Antibody substitutions at a site on TrmB

The target is the sugar-specific transcriptional regulator TrmB, or possibly one domain of it. The site spans helices, strands and loops, including the end of the chain. The binder is an antibody Fv.

Target sequence: MITQQKPAVDIPTDLRSPQAKLIYLFLSMNGTTSISELQDGLNMKKISLYSILKTLEKDDMVSKDGERYALA

Starting design: VH: QVQLVQSGAEVKKPGSSVKVSCKASGGTSTNVQFSWVRQAPGQGLEYLGWINHQSGLEKYNEKFKGRVTITADKSTSTAYMELSSLRSEDTAVYYCARRDFKSGKSGVAPDYWGQGTMVTVSS VL: DVVMTQSPLSLPVTLGQPASISCRSSQSKLDSDSSSNLYWFQQRPGQSPRRLIYKVSNLDSGVPDRFSGSGSGTDFTLKISRVEAEDVGVYYCMQRRGEPRTFGQGTKLEIK

Structure prediction before any mutation:
């Protein structure tokens, strides 16, 4: 586990995919994060991560910072 | 309801710097983006950059990257924009805008704007 | 930078008549997927800008339904079905897909 306590997090209520919610929560808790850190932390395939991150970027929820991702 | 109140008008000499503040009241969101936009007299809108309050991620218009710094203070709900090496063409109204998450549609946040801060650069 | 080109730049209109404002993006390939990255803003005289439309065609809260947005690819349109006196101001399109985010030059709407 990456934390024993969770900070207050505002999750959009219409963020539909459970995987998208997990990625969003991970970024909200861990800040700027690489694809490898996401894969290790969430046990998700890279192809799924890239697909969901692309969707989140199109919705202006996530942005790239070089090779890393953060809440936008 | 979120309200954005910006610092007062400033008159500056070329070569100096200005720092404009934008204080938010109301909102309870932790995932907040502050943006800065300027408008020269009689001209259109020009984007300067943004900062995400929670992540600390910053993005700048390349035109201003060497001269503009955008910062935020979570404890006071205040964003700042500092523009250095001022020139006469930097005379403009500087607006802050804030995007908060709320329940409802993903990727759509309420759009809040400050009242604007006039910065006049004169020799 | 993505250049957003508006036309017309000046739009005198008779009360009660329709108005149409065009916005064209220099980014042809990235905009071809009916991107949700285009926004319309209104700036009334002496006021701060206000968002009218988000993601091409969605009206913001409190915006009258006489406003509508459409478009895809590189071509986008804001329409007002029947212009009212309160609609006077400058209208800007803005794209958020590329960095930096960029505005069109603005279209000044006036009652003639």
């Amino acid at each position: 586990m990456i934390t024993q306590q969770k900070p207050a997090v505002d999750i959009p209520t219409d963020l539909r995919s459970p995987q998208a919610k997990l990625i969003y929560l991970f970024l909200s808790m861990n800040g700027t994060t690489s694809i490898s850190e996401l894969q290790d932390g969430l046990n998700m395939k890279k192809i799924s991560l890239y697909s969901i991150l692309k969707t989140l970027e199109k919705d202006d929820m996530v942005s790239k910072d070089g090779e890393r991702y953060a809440l936008a | 309801q979120v309200q954005l109140v910006q610092s007062g008008a400033e008159v500056k000499k070329p070569g100096s710097s200005v720092k404009v503040s934008c204080k938010a009241s109301g909102g309870t969101s932790t995932n907040v983006q502050f943006s800065w936009v300027r408008q020269a007299p009689g001209q259109g809108l020009e984007y300067l950059g943004w900062i995400n309050h929670q992540s600390g991620l910053e993005k700048y218009n390349e035109k201003f990257k060497g001269r503009v710094t955008i910062t935020a203070d979570k404890s006071t709900s205040t964003a700042y924009m500092e523009l250095s090496s001022l020139r006469s063409e930097d005379t403009a109204v500087y607006y802050c805008a804030r995007r908060d998450f709320k329940s409802g549609k993903s990727g759509v946040a309420p759009d809040y704007w400050g009242q604007g801060t006039m910065v006049t650069v004169s020799s | 930078d993505v250049v957003m080109t508006q036309s017309p730049l000046s739009l005198p209109v008779t009360l009660g008549q329709p108005a149409s404002i065009s916005c064209r993006s220099s980014q042809s390939k990235l905009d071809s997927d009916s991107s949700s990255n285009l926004y319309w803003f209104q700036q009334r005289p002496g006021q701060s800008p206000r968002r009218l439309i988000y993601k091409v065609s969605n009206l913001d809260s409190g915006v009258p339904d006489r406003f509508s947005g459409s478009g895809s690819g590189t071509d986008f349109t804001l329409k007002i079905s029947r212009v009212e006196a309160e609609d006077v101001g400058v209208y800007y399109c803005m794209q958020r897909r590329g960095e930096p985010r960029t505005f069109g030059q603005g279209t000044k709407l006036e009652i003639k």

Numbering runs sequentially along each chain, without an antibody scheme. All structures and effects on binding are computed, not measured.

At the start, the heavy chain's second binding loop lies against target S63 to D65 and A70 to A72, while its third reaches P12 to D14, D60 and M61. The light chain meets target K58 to D60. Each variant is made from and compared with the working design, the best so far.

1. Is heavy-chain F101L likely to harm binding? Prediction: no, it is likely neutral. Phenylalanine rests against target P12 and M61, and the smaller leucine keeps only P12. Partial coverage of this hydrophobic patch seems sufficient. The starting design stays.

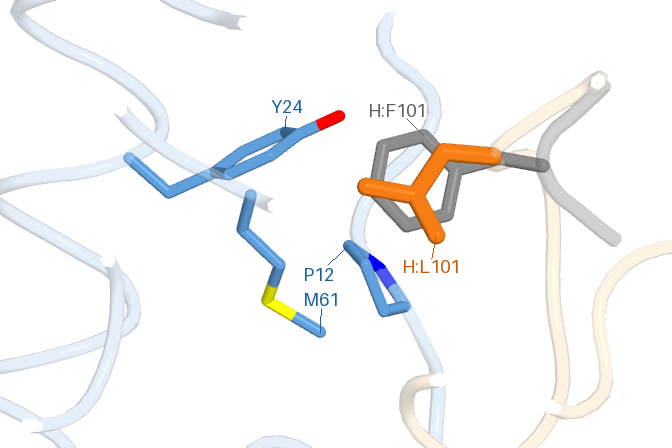
Heavy-chain F101L with target P12, Y24 and M61, showing the old side chain in gray, the new in orange and target residues in blue. These views use one predicted model apiece and draw its polar contacts as dashes; the description keeps to bonds found in a majority of the models.

2. Could light-chain N37Y weaken the interaction? Prediction: unlikely; it should strengthen it. Asparagine, in the first light-chain loop, has no lasting contact, whereas tyrosine reaches target K58, plausibly laying its ring along the lysine's hydrocarbon stem. Light-chain S36 also meets that lysine, light-chain R96 gains a hydrogen bond to the target E57 backbone, and heavy-chain K59 forms a salt bridge with target D65. N37Y is carried forward.

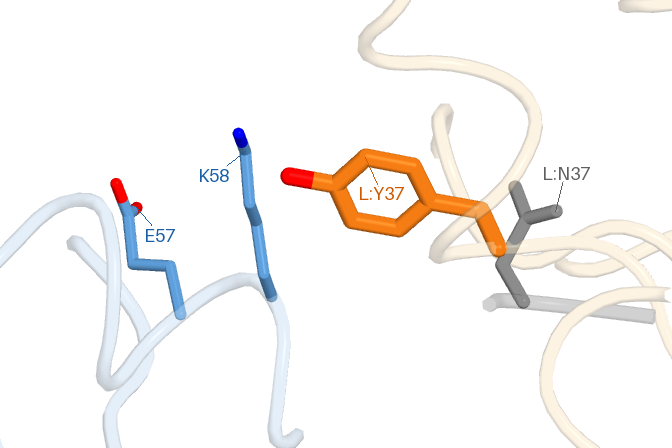
Light-chain N37Y with target E57 and K58.

3. Does the heavy-chain Q54L variant lose affinity? Prediction: no, affinity is preserved. Glutamine hydrogen-bonds to the target S28 backbone and touches L71. Leucine trades both for packing against S28, apparently an even exchange. The working design keeps glutamine.

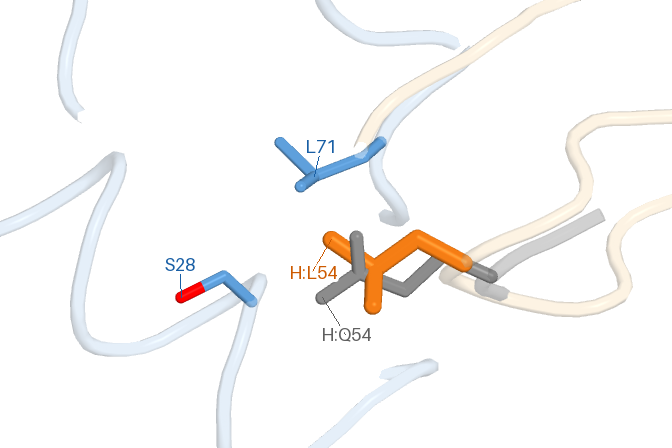
Heavy-chain Q54L with target S28 and L71.

4. Would heavy-chain N52L/S55H hurt the binder's grip? Prediction: yes, severely. Heavy-chain N52 and S55 hydrogen-bond to the backbones of target A72 and L71, respectively, and nestle against this chain end. Leucine's side chain cannot hydrogen-bond, and histidine may be too bulky. The variant has no reliable modelled placement, however, and neither substitution can be blamed alone. Both are dropped.

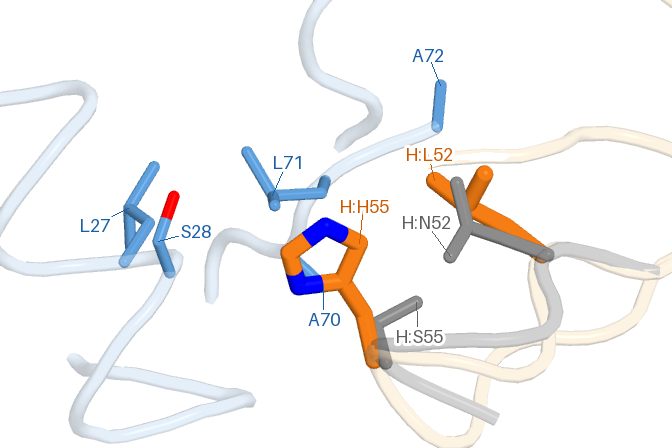
Heavy-chain N52L/S55H overlaid on the earlier pose, with target S28, A70, L71 and A72.

5. Does heavy-chain Q33R/S103K strengthen, weaken or preserve binding? Prediction: it strengthens it, by this estimate. In the first heavy-chain loop, arginine keeps glutamine's packing and hydrogen bond to the target A72 backbone, and adds a salt bridge with D60. Heavy-chain Q54 also gains packing against target S28. Neither residue at heavy-chain 103 holds a contact, so the new charge pair is a plausible explanation, though it is not tested alone. Both substitutions join the working design.

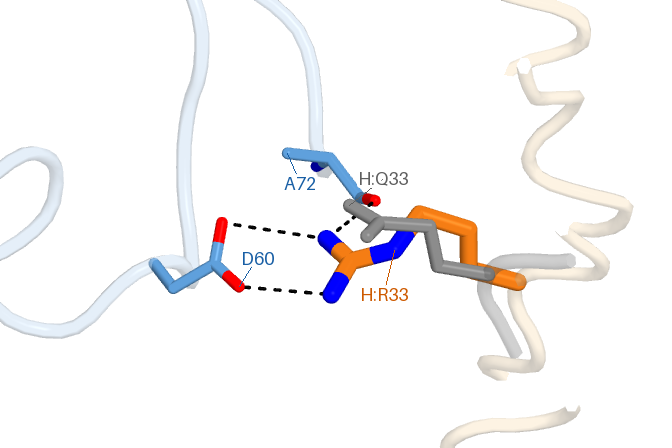
Heavy-chain Q33R with target D60 and A72.

6. Is heavy-chain R99G with light-chain Y37R likely to be harmful? Prediction: yes, very harmful. Glycine removes the third heavy-chain loop's salt bridge with target D60 and hydrogen bonds to the D59 and D60 backbones. The new light-chain arginine replaces packing against target K58 with a bond to its backbone, and contacts with K64 and D65 are lost elsewhere. Either substitution could contribute, and neither is kept.

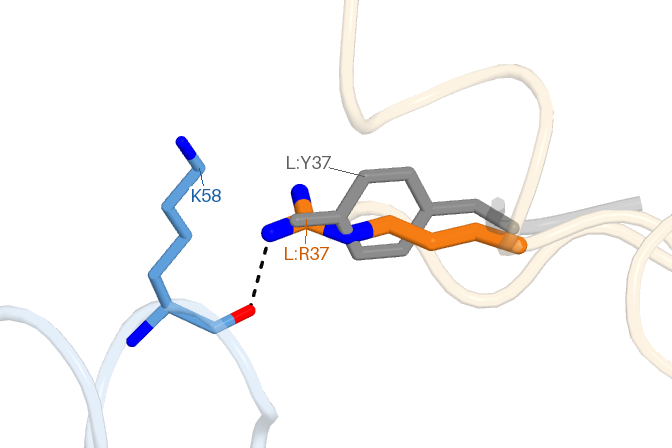
Light-chain Y37R with target K58, the earlier binder overlaid on the new pose.

7. Could heavy-chain R33W weaken the interaction? Prediction: yes, it likely weakens it greatly. Arginine links target D60 and A72, while the tryptophan variant cannot be placed with confidence. A rigid, uncharged ring probably suits this polar spot poorly. Arginine stays.

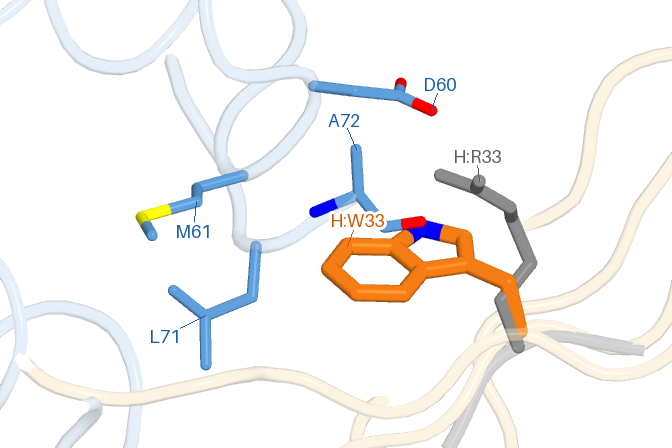
Heavy-chain R33W overlaid on the earlier pose, with target D60, M61, L71 and A72.

8. Does the variant with heavy-chain F101Y and light-chain R97L lose affinity? Prediction: no, affinity stays about the same. Phenylalanine touches target P12, Y24 and M61; tyrosine sits against D60 and M61 and hydrogen-bonds to the D60 backbone, perhaps offsetting the lost packing. Light-chain position 97, in the third loop, has no stable contact either way. Neither substitution is adopted.

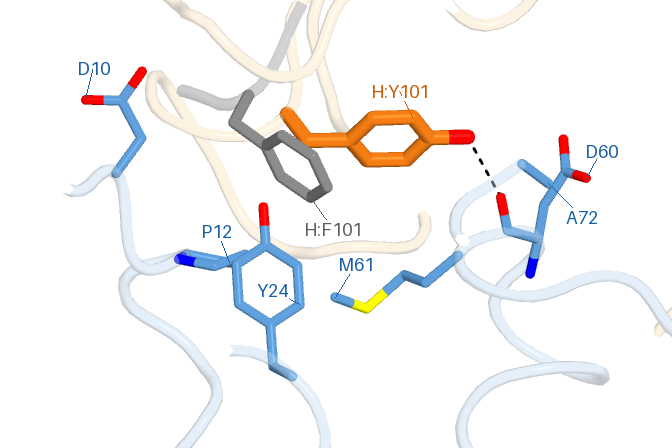
Heavy-chain F101Y with target P12, Y24, D60 and M61.

9. Would heavy-chain F101Y alone hurt the binder's grip? Prediction: no, binding should hold steady. Tyrosine keeps target P12 and M61 and again bonds to the D60 backbone, but leaves Y24, while heavy-chain N31 loses target L71. The added hydroxyl seems to bring no net benefit, and phenylalanine remains.

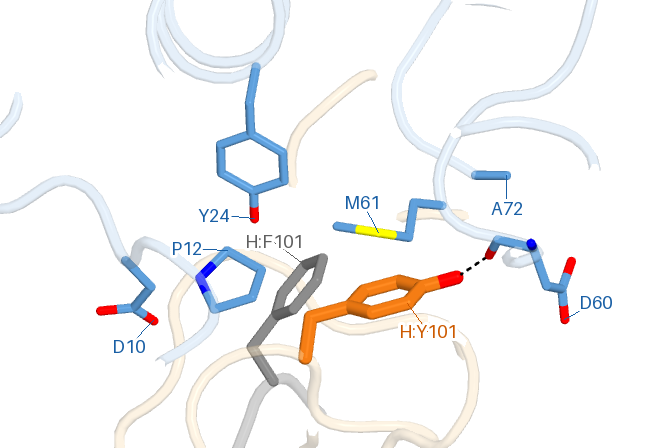
Heavy-chain F101Y with target D10, P12, Y24, D60, M61 and A72.

10. What is the best estimate of how heavy-chain V32T/G104S affects binding? Prediction: it weakens it. Heavy-chain position 32 has no lasting contact before or after. Glycine only grazes target T13, whereas serine hydrogen-bonds to D14, and light-chain D33 gains a salt bridge with target K54. However, heavy-chain R33 loses its bond to target A72, and heavy-chain N31 and W50 lose packing against target L71 and S63, respectively. These losses may outweigh the gains. The pair is dropped.

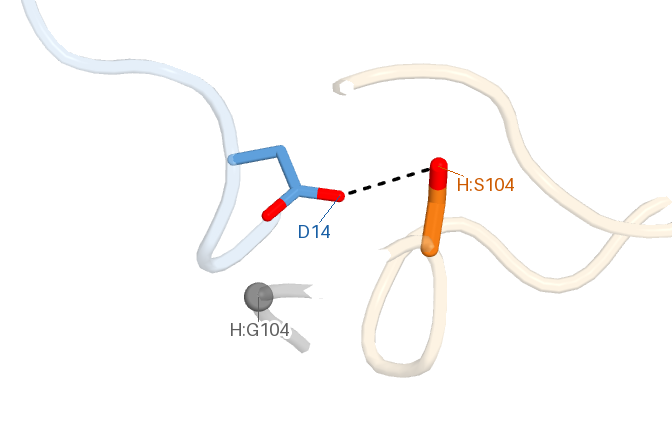
Heavy-chain G104S with target D14, the earlier binder overlaid on the new pose.

11. Is heavy-chain V108G likely to harm binding? Prediction: no, it is likely neutral. Neither residue at this third-loop position engages the target steadily. New hydrogen bonds appear elsewhere, to target T13, D14 and D60, without an evident advantage. The working design is unchanged.

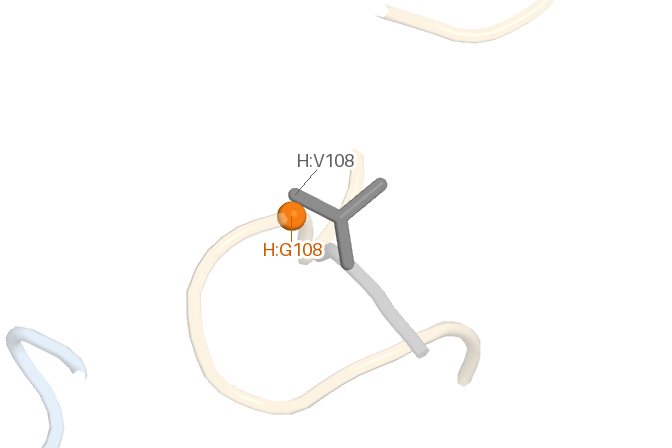
Heavy-chain V108G, with no target residue near enough to draw.

12. Could heavy-chain R33Y/S55G weaken the interaction? Prediction: yes, by a wide margin. No dependable binding arrangement emerges. Tyrosine lacks the charge that pairs with target D60, and glycine lacks the hydroxyl that bonds to the L71 backbone. Both losses are plausible causes, and the variant is set aside.

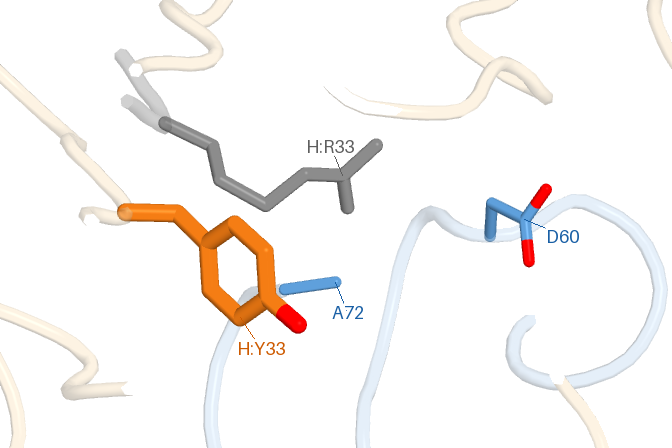
Heavy-chain R33Y with target D60 and A72.

13. Does the heavy-chain K105S variant lose affinity? Prediction: no, affinity is preserved. Neither lysine nor serine makes a persistent contact from this third-loop position. Heavy-chain N31 loses target L71 and heavy-chain F101 loses target M61, suggesting that these contacts are dispensable. The substitution is not retained.

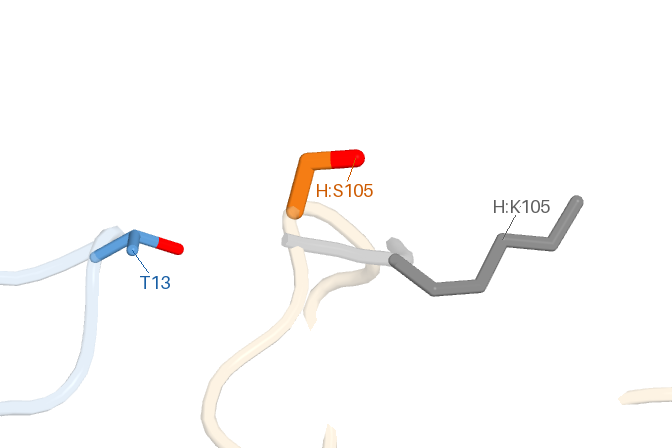
Heavy-chain K105S with target T13.

14. Would heavy-chain G107R with light-chain R96H hurt the binder's grip? Prediction: no, it should stay similar. The glycine brushes target D14, and its replacement finds no steady partner. Light-chain R96 bonds to the target E57 and K58 backbones and forms a salt bridge with D60; histidine simply lies against K58 and D60. Light-chain Y39 gains packing and a hydrogen bond with that aspartate, which may compensate. Neither substitution is carried forward.

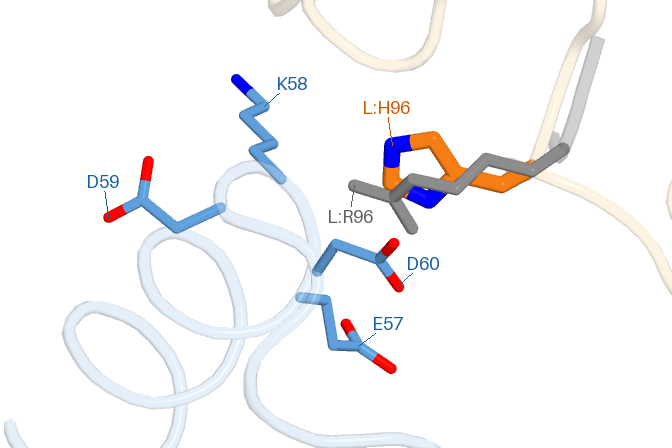
Light-chain R96H with target E57, K58, D59 and D60.

15. Is heavy-chain T30S/N52G expected to strengthen, weaken or preserve binding? Prediction: it weakens it sharply. Threonine hydrogen-bonds with target A8 and D10, and asparagine holds L71 and A72. The variant's placement is too uncertain to assign contacts. Serine retains a hydroxyl while glycine removes a whole side chain, making N52G the likelier cause, though this is only an inference. Both are discarded.

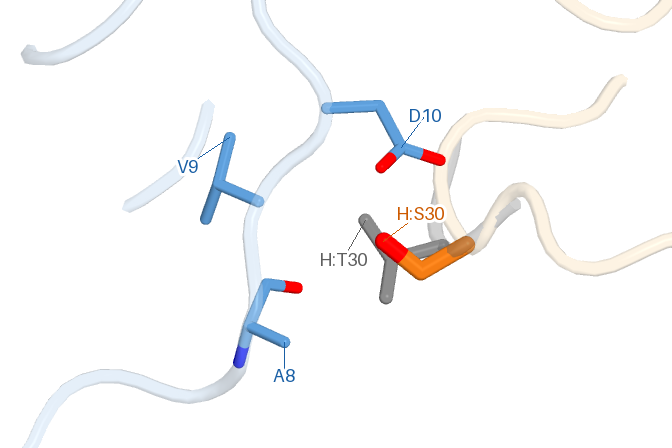
Heavy-chain T30S overlaid on the earlier pose, with target A8, V9 and D10.

16. Is heavy-chain N52Y/Q54Y likely to be harmful? Prediction: yes, markedly so. The antibody adopts a different pose, and these positions lose their hydrogen bonds to the target A72 and S28 backbones. Heavy-chain Y52 touches only target L71, while heavy-chain Y54 lies against target D10, I11, P12 and Y24. Two large rings may not fit the original arrangement. Neither is kept.

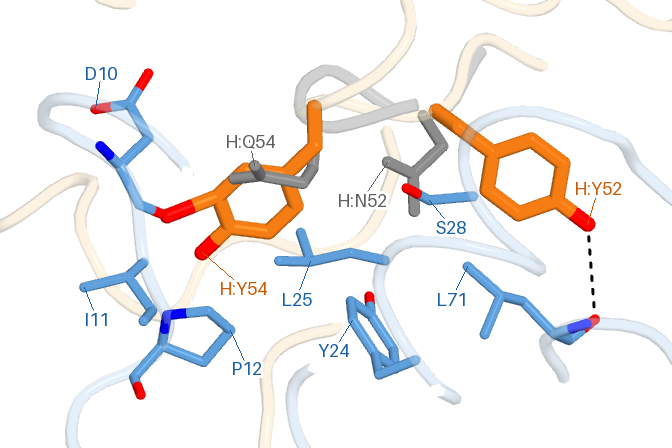
Heavy-chain N52Y/Q54Y with target D10, I11, P12, Y24, S28 and L71, the earlier binder overlaid on the new pose.

The best design overall is variant 5, combining light-chain N37Y with heavy-chain Q33R/S103K. It is predicted to bind far better than the start, with moderate confidence in its modelled interface.

Final design: VH: QVQLVQSGAEVKKPGSSVKVSCKASGGTSTNVRFSWVRQAPGQGLEYLGWINHQSGLEKYNEKFKGRVTITADKSTSTAYMELSSLRSEDTAVYYCARRDFKKGKSGVAPDYWGQGTMVTVSS VL: DVVMTQSPLSLPVTLGQPASISCRSSQSKLDSDSSSYLYWFQQRPGQSPRRLIYKVSNLDSGVPDRFSGSGSGTDFTLKISRVEAEDVGVYYCMQRRGEPRTFGQGTKLEIK

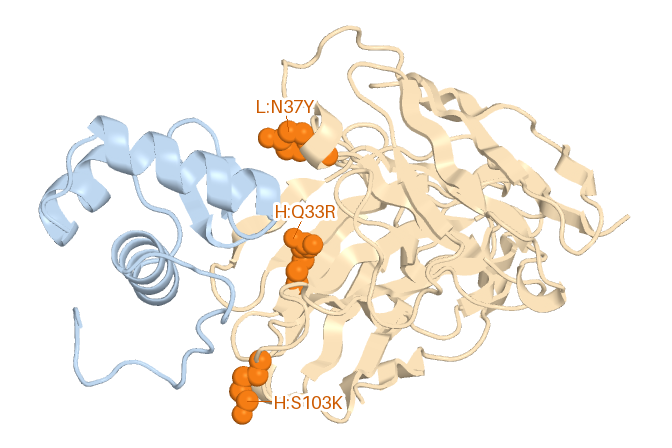
The final complex, with the target pale blue, the binder pale orange and side chains that differ from the start as orange spheres.

The predictions favor positive charge around target D60, particularly arginines at heavy-chain 33 and 99, together with tyrosine at light-chain 37 against target K58. They also favor compact polar side chains, heavy-chain N52 and S55, that hydrogen-bond to the backbone of target L71 and A72. The evidence for heavy-chain 52, 55 and 99 comes only from paired substitutions.

There is more latitude at heavy-chain 101, where phenylalanine, leucine and tyrosine fare alike. Leucine at heavy-chain 54 is also tolerated, as is histidine at light-chain 96 in the pairing tried. The predictions argue against aromatic residues at heavy-chain 33, removing the arginine at heavy-chain 99, and replacing the small hydrogen-bonding residues that hold the target's chain end with either bulky side chains or glycine.